# Mutating a nanobody against a bacterial 2Fe-2S protein

The target is a bacterial protein containing a 2Fe-2S iron-sulfur cluster binding domain, and the binder is a nanobody (VHH).

Target sequence: MPKLTIYNPRGELEAEGEVESGTNLLQASVKLGAKHGSACGGVCSCSTCHCWVKKGFDSLSEQEDNEADILDRAFDVKPISRLGCQAEISNEDVVYQITEESERTWYDEHPKERHEAEAKGLWPPKK

Starting binder sequence: QVQLQESGGGLVQAGGSLRLTCALSERTDNLIAMGWFRQPPGKEREFVASLIWKRGRTHYTDSVKGRFTISRDNAENTLYLQMNSLKTEDTAVYYCAAHFDESSYGGLPELYWGQGTQVTVSS

Residues are numbered sequentially along each chain, without an antibody numbering scheme.

The target site combines nonpolar residues (helical F57 and loop residues V77, P79 and I80), an acidic stretch (D58, E62, D65 and D72) and two strand lysines (K54 and K55). The binder meets the nonpolar part with all three CDR loops and its framework, the acidic part mainly with CDR2, and the lysines with CDR3.

All structures and effects on binding described here come from computational prediction, not from laboratory measurement. Each variant is made from, and compared with, the parent sequence, meaning the best design so far. Only improvements are carried forward.

## 1. I52M

I52M, in CDR2, is predicted to be damaging. The binder's isoleucine rests against target F57, whereas the methionine variant has no reliably modelled binding position. One possibility is that the longer, more flexible side chain fits poorly beside the ring.

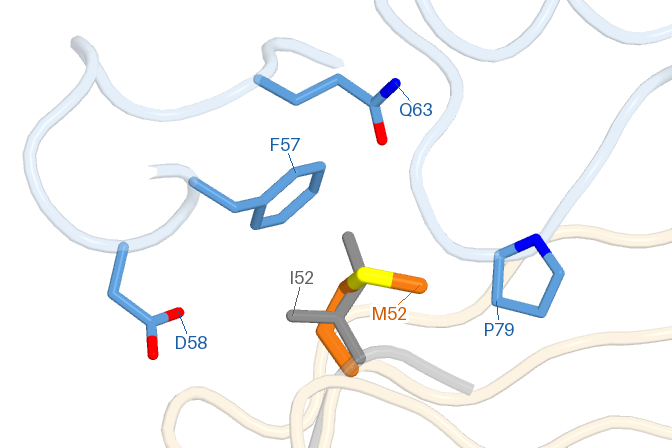
I52M, with the old side chain in gray, the new one in orange, and target F57, D58, Q63 and P79 in blue. The close-ups each come from a single predicted structure, whose polar contacts are dashed; some don't hold up in repeat predictions, and the text doesn't count them.

## 2. R55G

The CDR2 mutation R55G is predicted to be neutral. The arginine hydrogen-bonds to the backbone of target D58 and L60 and forms a salt bridge with E62, but also lies near the target's positive R82. Glycine gives up these contacts, while binder K54 gains one with target D58. That gain and relief from repulsion may offset the loss.

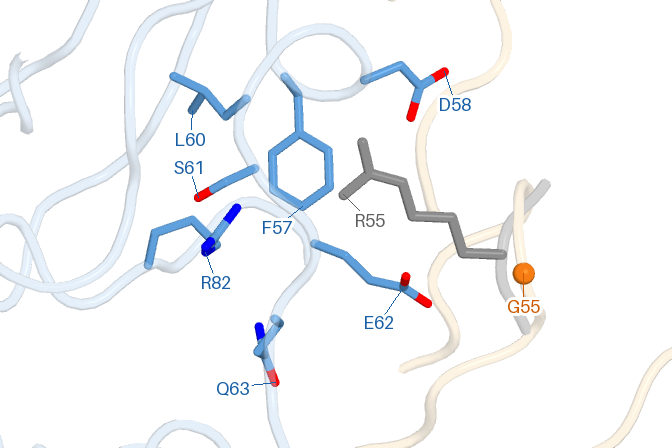
R55G among target D58, L60, E62 and R82.

## 3. Y105A

In CDR3, Y105A is predicted to be tolerated. The tyrosine's contact with target K55 disappears, as does the packing of binder H99 against target K54. The aromatic ring appears to contribute little overall.

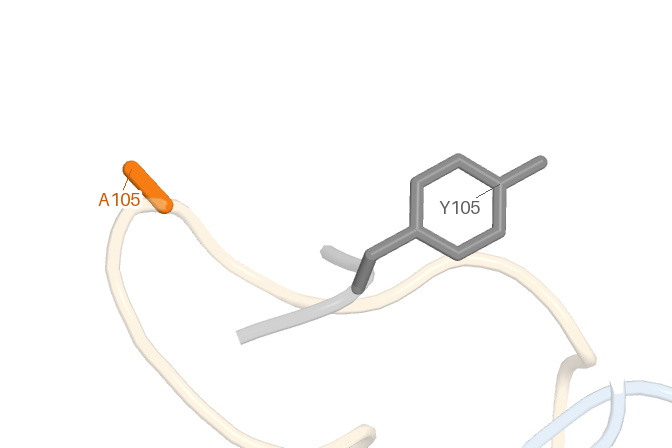
Y105A, with the old binder laid onto the new pose.

## 4. D101S

The predicted effect of D101S is strongly negative. This CDR3 aspartate lies against target K55 and hydrogen-bonds to the backbone of G56. With serine, the binder's placement becomes uncertain. A negative charge beside the target's lysines may be what is missing.

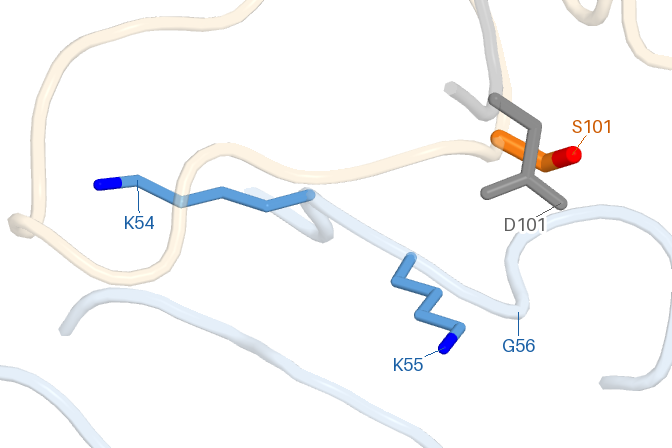
D101S beside target K54, K55 and G56.

## 5. S50N

S50N is predicted to be highly deleterious. The small CDR2 serine sits against target P79, and no convincing complex emerges with asparagine. Proline's rigid ring probably leaves too little room for the larger amide.

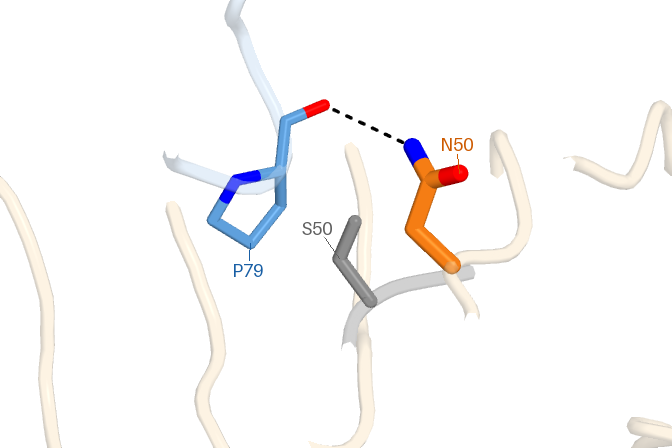
S50N next to target P79.

## 6. R57S

The R57S variant is expected to be a much weaker binder. From CDR2, the arginine lies along target Q63 and A68, hydrogen-bonds to the Q63 backbone and pairs with D65. The serine variant cannot be placed with confidence, plausibly because it lacks both the reach and the charge that suit this acidic surface.

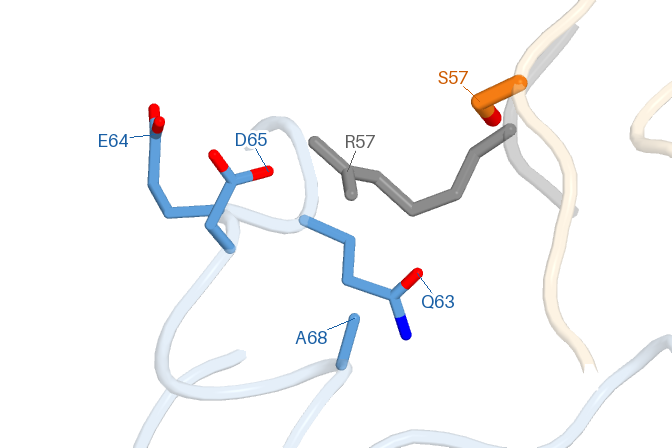
R57S with target Q63, E64, D65 and A68.

## 7. Y105L

Y105L is predicted to be neutral. The binder trades tyrosine's contact with target K55 for leucine's glancing touch on target Y7. Since alanine also performs comparably, this position seems permissive.

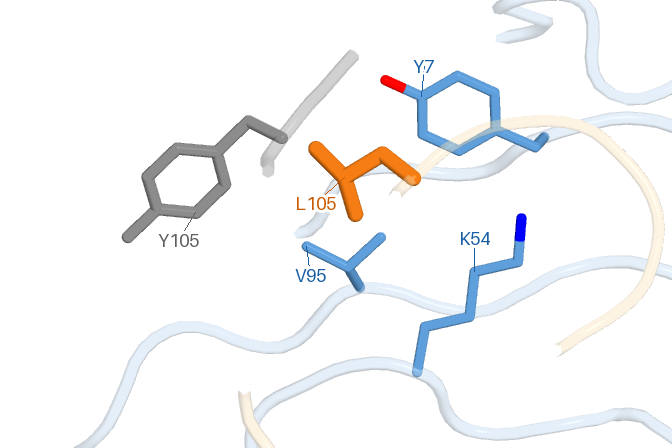
Y105L near target Y7, K54 and V95, with the old binder superimposed on the new pose.

## 8. L108F

For L108F, in CDR3, the predicted effect is negligible. Neither side chain holds a consistent contact with the target. Binder R55 no longer sits close to target R82, but this brings no evident benefit.

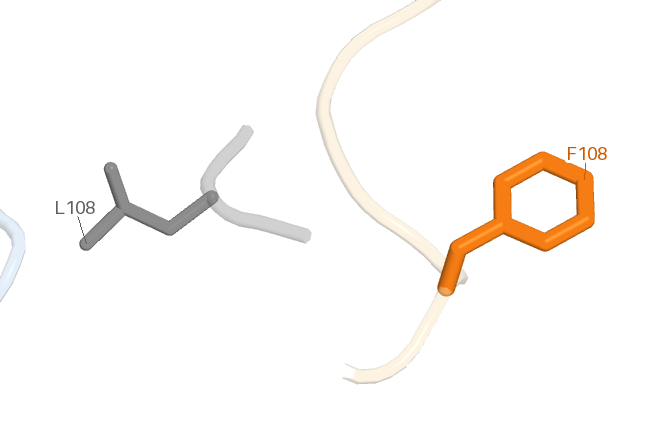
L108F, with the old binder overlaid on the new pose.

## 9. S50V

S50V is predicted to be severely damaging. A nonpolar valine might seem a better partner than serine for target P79, yet it yields no dependable binding arrangement. Polar and nonpolar replacements both fare badly, which suggests that size is the constraint, although a role for serine's hydroxyl remains possible.

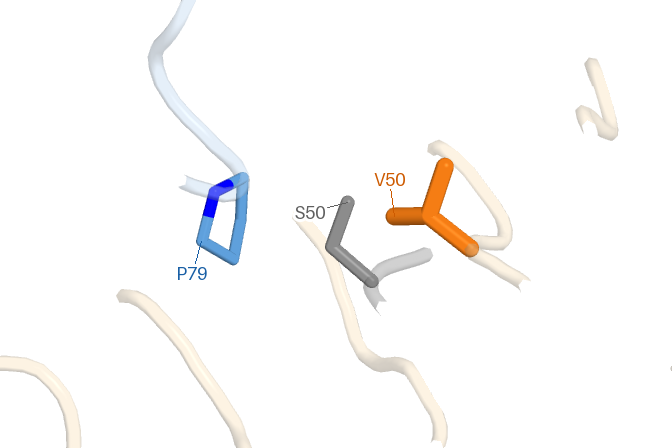
S50V next to target P79.

## 10. D101Q

With D101Q, the nanobody is expected to be a far weaker binder. Aspartate's contacts with target K55 and G56 give way to an uncertain complex. Glutamine, like serine, can form hydrogen bonds, so polarity alone seems insufficient. Aspartate's charge or shape probably matters.

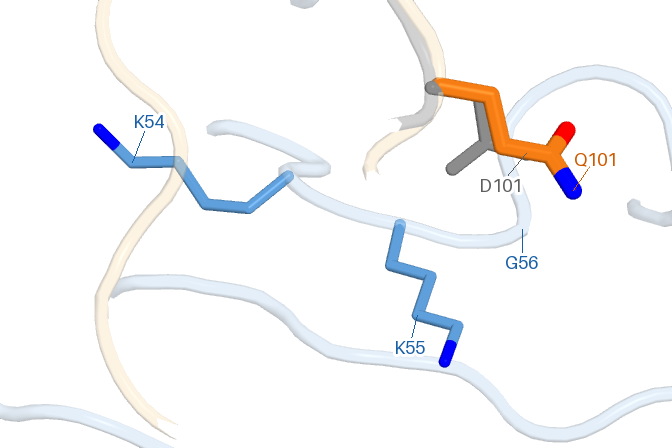
D101Q beside target K54, K55 and G56.

## 11. E102D

E102D is predicted to be tolerated. It shortens a CDR3 side chain while keeping its charge, and neither version steadily engages the target. The parent sequence is still the starting design.

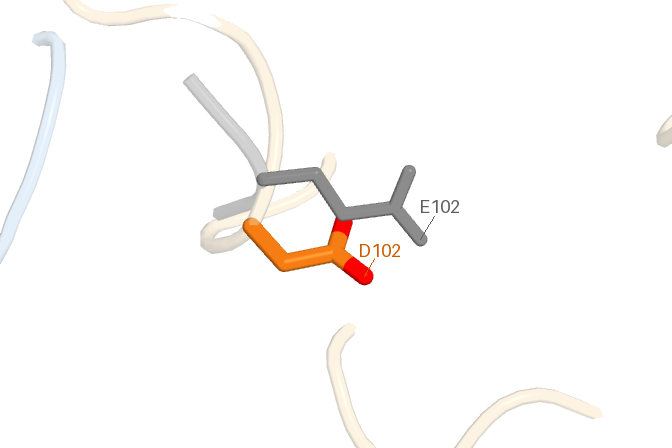
Close-up of E102D in the binder.

## 12. S103P

S103P is predicted to be beneficial. Serine has no lasting target contact here, and proline only grazes target K55. Elsewhere in CDR3, L108 gains a contact with target Q97, while D101 loses its packing against target K55 and its hydrogen bond to G56.

Proline restricts the backbone, so the gain may come from a better loop shape. The result also suggests that the G56 hydrogen bond alone does not explain the sensitivity of binder D101. S103P joins the parent sequence.

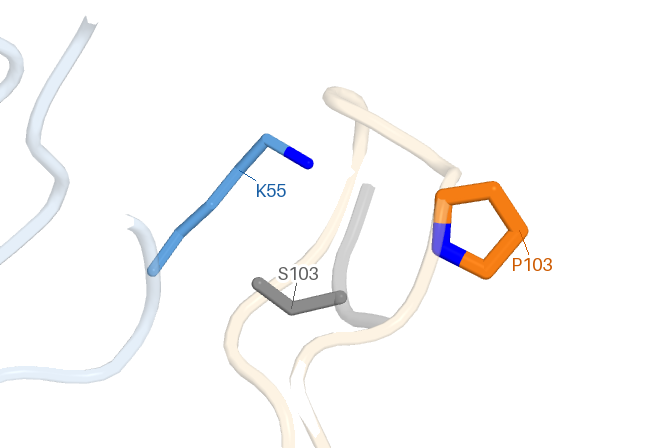
S103P near target K55, with the old binder laid onto the new pose.

## 13. I52A

The predicted effect of I52A is positive. Alanine still touches target F57, as isoleucine does, and binder H59 now reaches target L71. Read alongside the methionine result, this suggests that less bulk lets CDR2 settle more closely. The parent sequence now carries I52A and S103P.

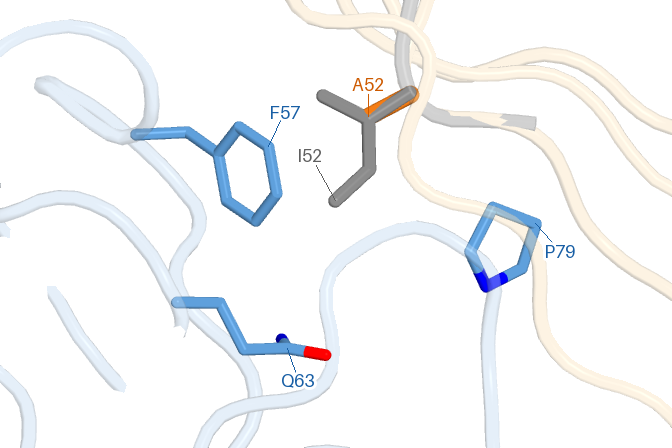
I52A with target F57, Q63 and P79.

## 14. I32V

I32V, in CDR1, is predicted to be highly advantageous. In the parent sequence, isoleucine contacts target F57 and I80, while valine, one carbon smaller, keeps only F57. The contacts alone do not explain so large a gain, though relief of crowding is plausible. I32V is carried forward.

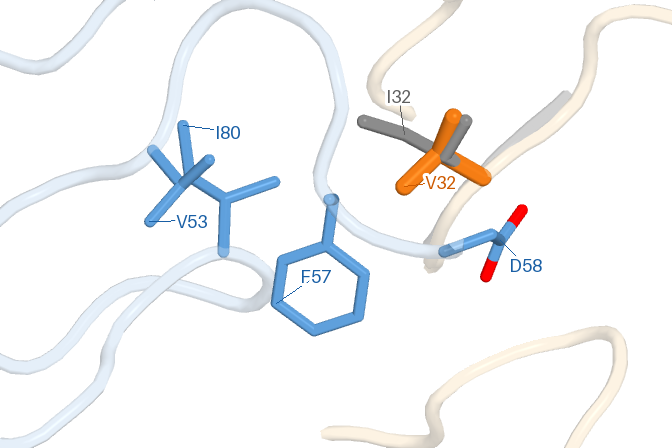
I32V among target V53, F57, D58 and I80.

## 15. A33L

The A33L variant is expected to be a much weaker binder. This CDR1 alanine sits against target P79, and with leucine no trustworthy complex is modelled. As at binder position 50, there seems to be little spare room beside the proline. Alanine stays.

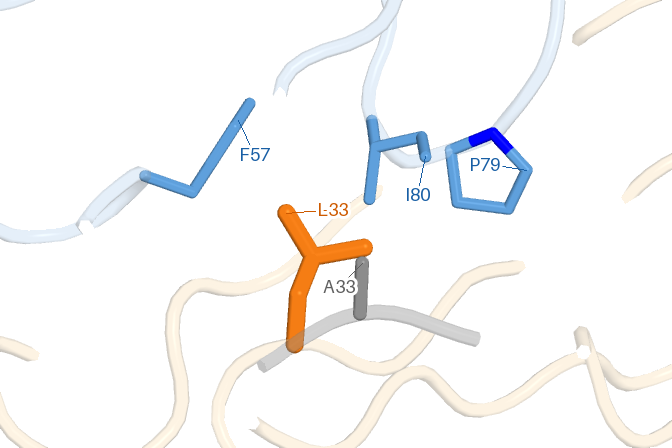
A33L with target F57, P79 and I80.

## 16. H99D

H99D is predicted to be strongly deleterious. The CDR3 histidine contacts target K54 and I80 and hydrogen-bonds to the K54 backbone. Aspartate retains only the I80 contact, and binder L111 loses touch with target P79. No salt bridge appears despite the nearby lysine, and an unpaired charge against nonpolar I80 is probably costly. Histidine stays.

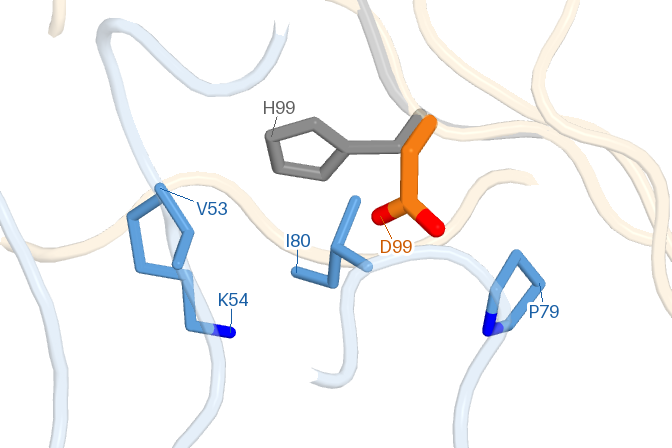
H99D among target V53, K54, P79 and I80.

## The resulting design

The best design combines I32V, I52A and S103P. Its interface is modelled with confidence, and it is expected to be a much stronger binder than the starting nanobody.

Final binder sequence: QVQLQESGGGLVQAGGSLRLTCALSERTDNLVAMGWFRQPPGKEREFVASLAWKRGRTHYTDSVKGRFTISRDNAENTLYLQMNSLKTEDTAVYYCAAHFDEPSYGGLPELYWGQGTQVTVSS

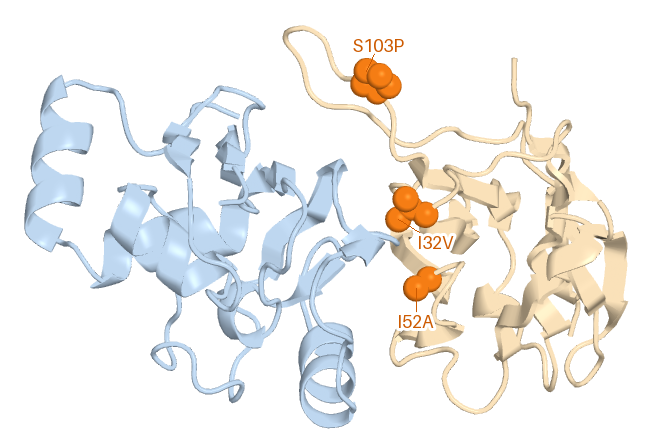
The final complex, with the target in pale blue, the binder in pale orange, and the I32V, I52A and S103P side chains as orange spheres.

## What this target wants from a binder

Around target F57 and P79, the predictions favor compact binder side chains: valine at 32, alanine at 33 and 52, and serine at 50. Framework F37 and F47 add packing against target P79 and V77, though no variant tests them.

Along the acidic stretch, they favor a long, positive side chain at binder position 57, where arginine pairs with target D65. Binder H59 and K65, both untested, engage target D72. Near the target's lysines, the predictions favor keeping binder H99, with its backbone hydrogen bond, and the short, acidic D101, with P103 possibly shaping the loop. Binder positions 55, 102, 105 and 108 tolerate the mutations tried, at least in the starting design.

The changes to avoid, by these predictions, are added bulk or length at binder positions 33, 50 and 52, loss of charge at 57 or 101, and aspartate at 99.